The target is the chaperone NapD from Ignavibacteriota.

Target sequence: MIIASMIVKVDEEKINDVVLELQKIPNVTTHGIYKKENIIVLVEAESNDQLRDLGRFINSTFDGVIGTYPTFVSADEEFEVARSN

Starting minibinder: NKIDEVLKELTELVYEVKKEEEGSDDSIEEIFEKVLQKAIKVLRKRGVTDPKIIRKLYAIIYAIVVILFN

The predicted pose of the binder on its target:
């Protein structure tokens, strides 16, 4: 099990709608909007491939999404930040 | 909920560190470490001990640092 954060950047006029859509995705929670266009999303995923596929799904499915940027990945078996040096 | 309440206080720590880092050339990782040092004290004070909750909070805080410091 992987715990990860992502930044989902969305056109300001569409961002509240995208928040509601993101909240419907299993194992996904939203944690605020920062600098008008950035949604912080927390994901519980089975693999890095699942995270990658989710990012692609968000980019292609929701109107107004500019991009999806993984930021932090932590695995259950490792207590260190998944981003090494 | 509990994560959101704690997160509000931890987010204030990020802005505090941002002010302290004005003019600094520290990396995102160095800034995040400074935030974590302050955050550990808040977590201890609030009795937050669940490792899964702590990992979630760290993931969210890291994303905030990335947004605010680029």
């Amino acid at each position: 099990m992987i715990i990860a954060s992502m930044i989902v950047k969305v056109d300001e006029e569409k961002i509240n709608d995208v928040v509601l859509e993101l909240q419907k995705i299993p194992n996904v929670t939203t944690h605020g909007i920062y600098k008008k266009e950035n949604i912080i999303v927390l994901v519980e995923a089975e693999s890095n491939d699942q995270l990658r596929d989710l990012g692609r799904f968000i980019n292609s499915t929701f109107d107004g999404v500019i991009g999806t940027y993984p930021t932090f990945v932590s695995a259950d078996e490792e207590f260190e930040v998944a981003r090494s040096n | 909920n509990k994560i959101d309440e704690v997160l509000k206080e931890l987010t204030e720590l990020v802005y505090e560190v941002k002010k302290e880092e004005e003019g600094s050339d520290d990396s995102i990782e160095e800034i995040f470490e400074k935030v974590l040092q302050k955050a550990i004290k808040v977590l201890r004070k609030r009795g937050v001990t669940d490792p899964k909750i702590i990992r979630k909070l760290y993931a969210i805080i890291y994303a905030i640092v990335v947004i605010l410091f680029n």

None of these binders has been made or tested; all structures and binding effects are predictions.

## Trial 1

The K52->R, R55->D, I67->N variant reduces predicted binding relative to the starting design. All three sit on binder helix 3. R52 loses lysine's salt bridge to target E44, and D55 loses arginine's links to target S74 and D76, whose negative charge may now repel it. N67 gives up isoleucine's packing against target Y34, K35 and I40. The start remains the current lead.

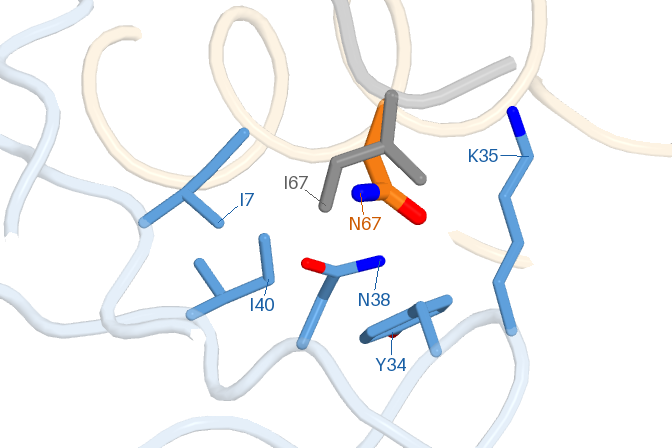
I67->N beside target I7, Y34 and I40, with the old side chain gray, the new one orange and target residues blue. Here and below, any dashes link polar atoms that lie close in one sampled model; a bond that most other predictions lack is treated as absent in the text.

## Trial 2

With R55->K and A59->W, the binder is expected to bind less readily. On helix 3, K55 touches target E80 in place of I3, S74 and D76. W59 extends alanine's reach to target I3, T71 and V73, but binder F32 comes off target F72, so the large ring may crowd this spot. Neither substitution is kept.

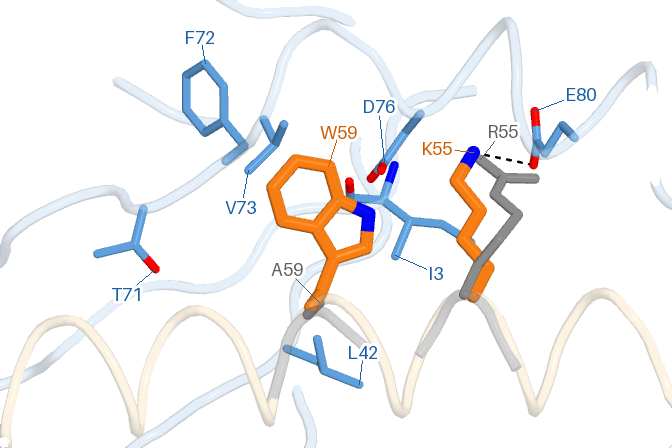
A59->W and R55->K near target I3, F72, D76 and E80.

## Trial 3

Where A63->E and V66->F are made, modelled affinity falls steeply. A63, on helix 3, rests against target I40. Glutamate adds hydrogen bonds to target S5 and T71, but lies against nonpolar I7 and I40, where burying a charge is probably costly. F66 meets target I7 as valine does, though its bulk could also matter. Both are discarded.

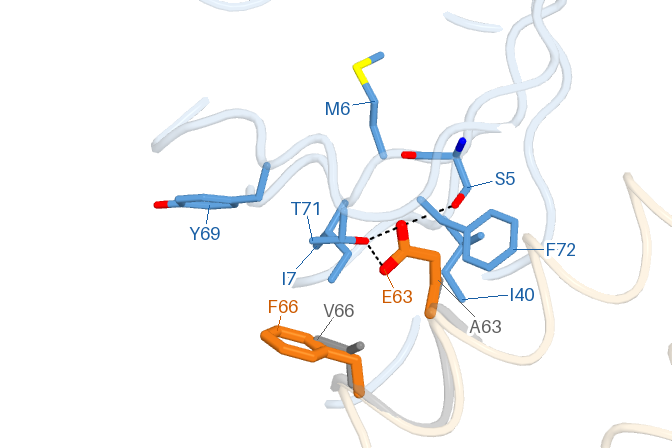
A63->E and V66->F with target S5, I7, I40 and T71.

## Trial 4

The E29->D, A63->L variant loses predicted affinity. Binder position 29, on helix 2, has no stable target contact either way. L63 reaches beyond target I40 to S5, M6, I7 and T71, while binder V66 loses target I7. Even a nonpolar side chain may be too large here for the helix to sit closely. The current lead stands.

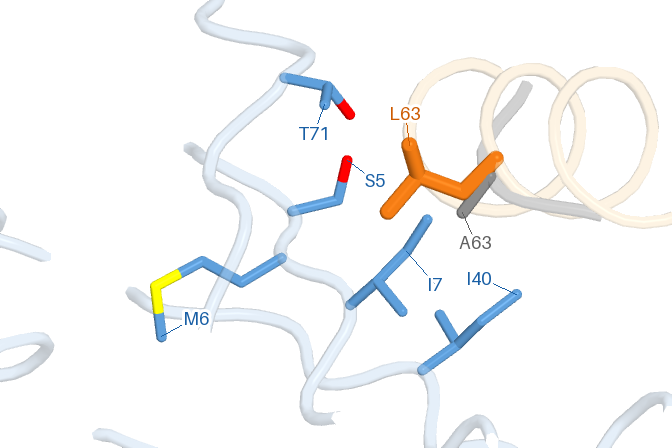
A63->L among target S5, M6, I7, I40 and T71.

## Trial 5

Modelling says Y62->R with A63->F greatly weakens the interface. In the current lead, Y62 on helix 3 lies against target T71 and F72, and A63 against target I40. The variant cannot be placed reliably, so its contacts are unknown. Lost aromatic packing and crowding at 63 are both plausible, and neither substitution is retained.

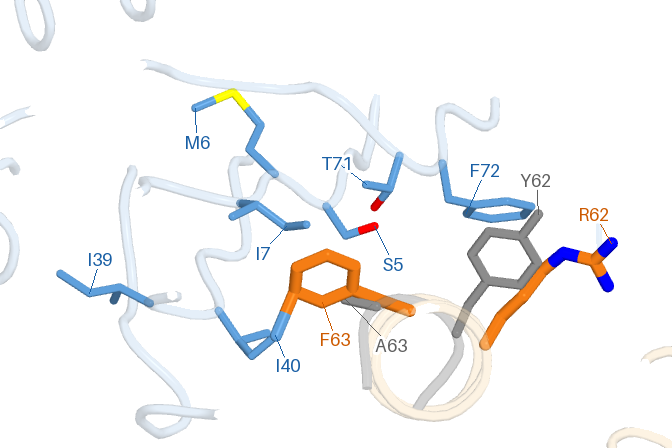
Y62->R and A63->F near target I40, T71 and F72.

## Trial 6

When A59->W, I60->N and Y62->L enter the current lead, predicted binding declines sharply. The original helix 3 residues together cover target S5, H31, L42, T71 and F72, all on strands. No dependable bound arrangement emerges for the variant. Its face may no longer match those strands, but no single substitution can be blamed, and all are dropped.

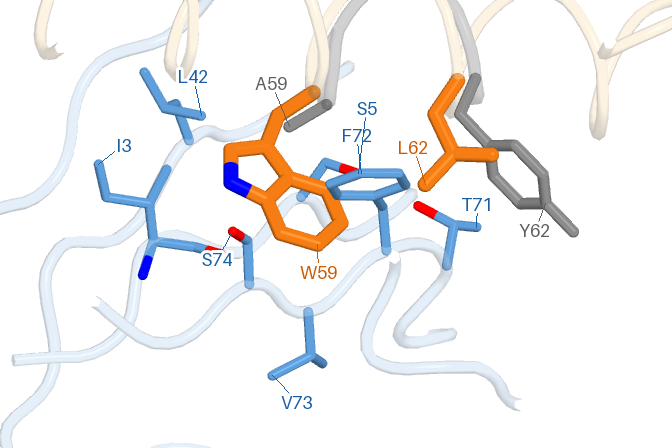
A59->W and Y62->L, overlaid on the earlier design's pose, near target S5, T71 and F72.

## Trial 7

The I60->Q, L68->D variant greatly reduces computed binding. On helix 3, Q60 keeps isoleucine's contacts with target H31 and L42 and adds a hydrogen bond to H31. Binder position 68 only grazes target K35, before and after. These contacts do not explain so large a loss. The current lead is unchanged.

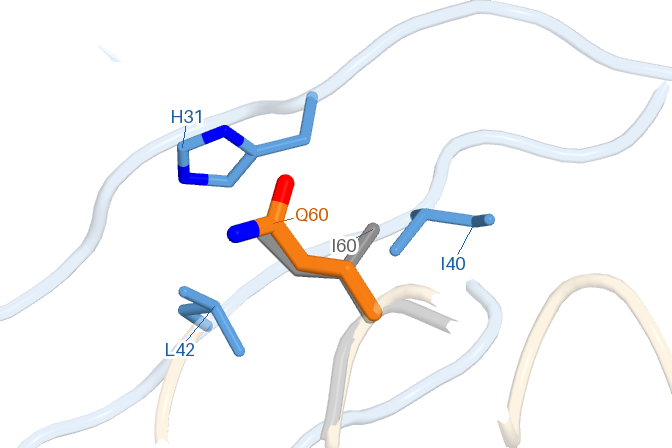
I60->Q beside target H31, I40 and L42.

## Trial 8

Carrying V65->I, I67->V and L68->I, the binder is predicted to bind more readily. Near the end of helix 3, V67 releases target I40 but keeps I7, Y34, N38 and the backbone hydrogen bond to K35. I68 settles against target Y34, whereas leucine only brushes K35. Position 65 makes no lasting contact. The added packing on the tyrosine may help, though it is not tested alone. This variant becomes the current lead.

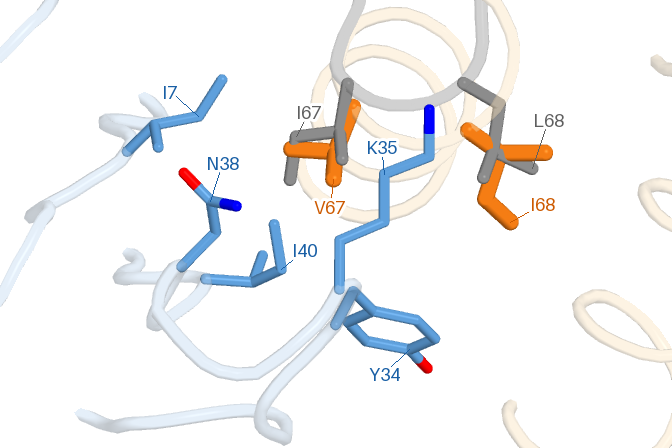
I67->V and L68->I with target I7, Y34, K35 and N38.

## Trial 9

Where K52->M, A59->V and I60->T are made on helix 3, predicted affinity is roughly preserved. M52 exchanges the salt bridge to target E44 for contact with I3. V59 adds target I3, A4 and L42, while the shorter T60 keeps target H31 and loses L42. Gains and losses may cancel. None is carried forward.

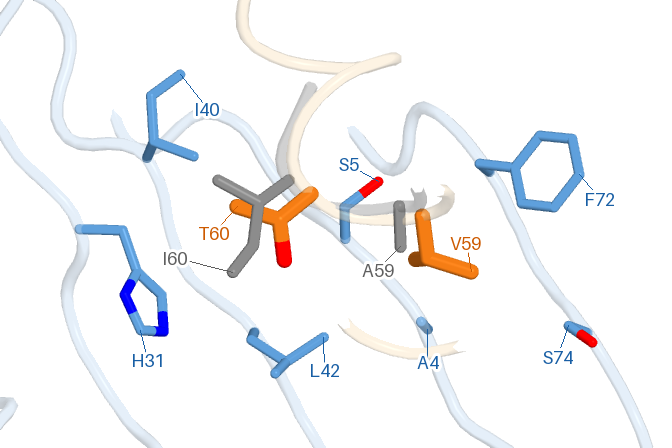
A59->V and I60->T near target A4, H31, L42 and F72.

## Trial 10

The L7->F, A59->G, I68->F variant loses much of its predicted affinity. F7, on helix 1, loosens leucine's contact with target H31. G59 keeps the backbone hydrogen bond to target S5 but lacks the methyl that meets F72, and glycine may also destabilize helix 3. F68 adds contact with target K35, while binder V67 loses its hydrogen bond there. All are discarded.

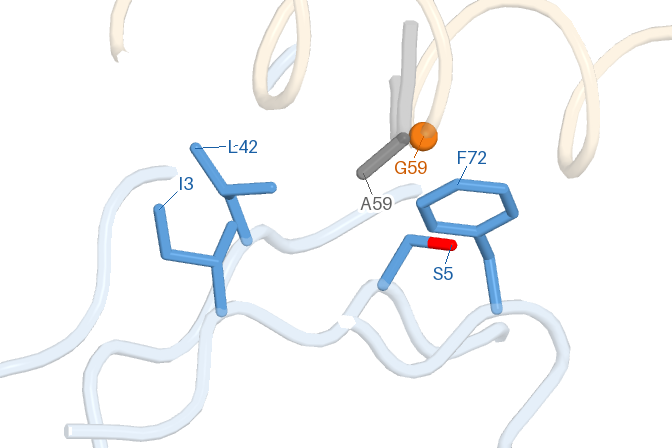
A59->G beside target I3, S5, L42 and F72.

## Trial 11

Modelling says N1->S with R55->L strengthens the interface. Binder residue 1, in a loop, has no stable target contact in either form. On helix 3, L55 gives up arginine's hydrogen bond to target S74 and salt bridge to D76, and nestles against I3, F72, S74 and D76. Binder K52 now pairs with target D76. Leucine plausibly suits the nonpolar patch while lysine satisfies the charge. Both substitutions join the current lead.

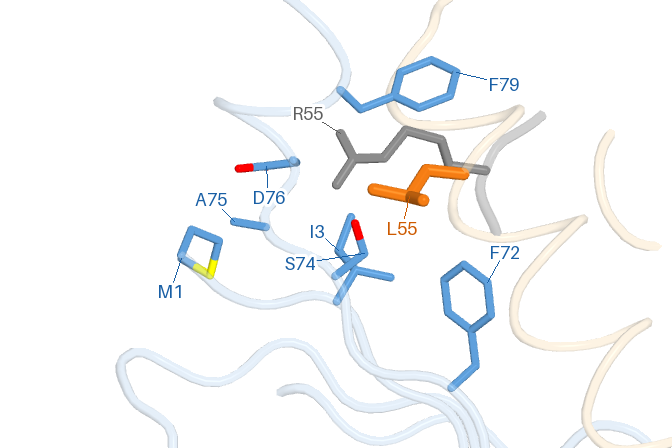
R55->L among target I3, F72, S74 and D76.

## Trial 12

When K56->F, A59->T and V67->T are introduced on helix 3, computed binding declines sharply. F56 keeps lysine's packing but cannot form its salt bridge to target E44. T59 brings a polar side chain against target I3, A4 and L42, and T67 loses target I7 and K35. Binder F32 and L55 also leave target F72. Any of these could contribute, and the current lead stands.

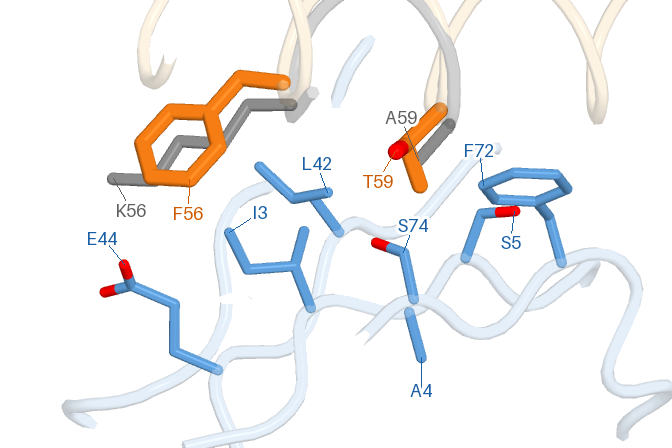
A59->T and K56->F near target I3, L42, E44 and F72.

## Trial 13

The T11->V, E33->A, K52->R variant does essentially nothing to predicted binding. V11, on helix 1, touches target Y34 more lightly than threonine, and position 33, on helix 2, has no steady target partner. R52 keeps target I3 and E44 but loses the D76 salt bridge, which appears dispensable here. None is adopted.

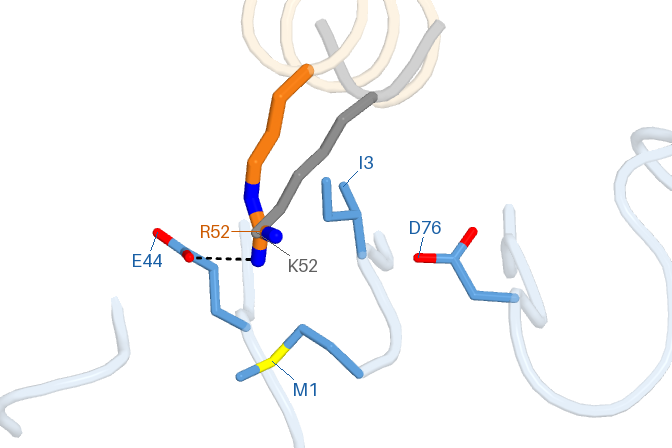
K52->R beside target I3, E44 and D76.

## Trial 14

With I54->W and I60->L on helix 3, the binder is expected to bind about as before. W54 loses isoleucine's contact with target F79. L60 preserves packing against target H31 and L42, as suits a similar nonpolar side chain, and binder D4 gains a hydrogen bond to that histidine. The current lead stays.

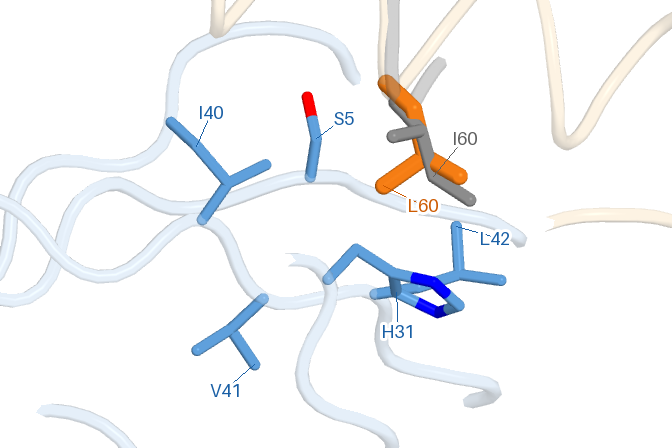
I60->L near target H31, I40 and L42.

## Trial 15

Where T11->V, K52->R and I53->T are made, modelled affinity is essentially preserved. R52 holds the salt bridges to target E44 and D76 but leaves I3, suggesting that either positive side chain can serve. Its helix 3 neighbour, position 53, has no stable target contact, and V11 again only skims target Y34. None is kept.

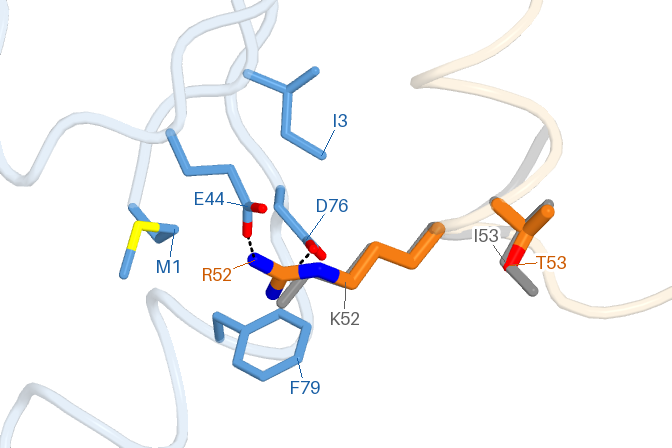
K52->R and I53->T with target I3, E44 and D76.

## Trial 16

The T11->V, E30->Q variant keeps about the same predicted affinity. Binder position 30, on helix 2, makes no lasting target contact as either residue. V11 once more eases off target Y34, so threonine's packing there seems to contribute little. Neither substitution is retained.

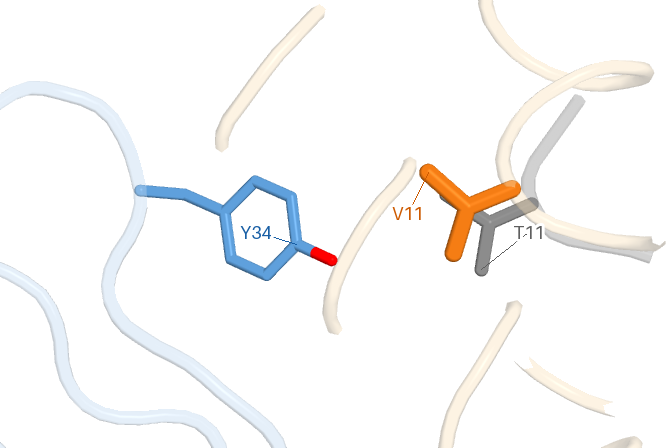
T11->V beside target Y34.

## What the predictions favor

The best design comes from trial 11 and carries N1->S, R55->L, V65->I, I67->V and L68->I. Its predicted binding is far better than the start's, and its interface is modelled with confidence.

Final sequence: SKIDEVLKELTELVYEVKKEEEGSDDSIEEIFEKVLQKAIKVLRKRGVTDPKIILKLYAIIYAIIVVIFN

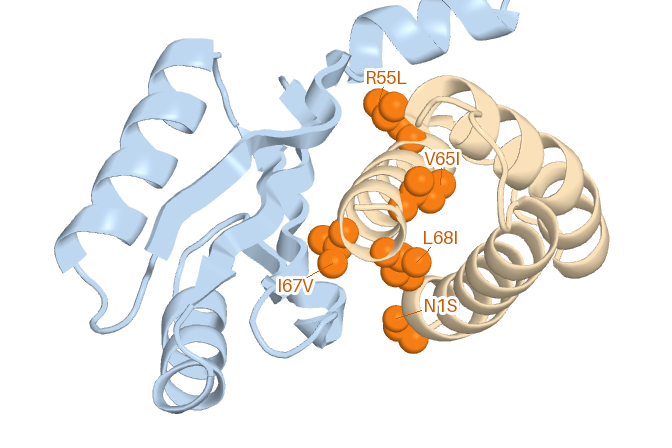
The final complex, with the target pale blue, the binder pale orange and side chains that differ from the start as orange spheres.

The predictions favor a largely nonpolar face of binder helix 3 laid across the target's strands. At one end, they favor leucine at 55 against target I3 and F72, flanked by positive residues at 52 and 56 near target E44 and D76, although methionine at 52 is tolerated in one combination. In the middle, they favor alanine at 59 and 63, isoleucine or leucine at 60, and the original tyrosine at 62 over target T71 and F72. Valine at 59 with threonine at 60 is also tolerated. At the far end, they favor branched nonpolar residues at 66, 67 and 68 against target I7 and Y34.

Every trial combines substitutions, so the cautions are inferences. The predictions argue against enlarging binder position 63, and against glycine or tryptophan at 59, amide side chains at 60, aspartate at 55 or 68, polar residues at 67, and removing the charge at 56.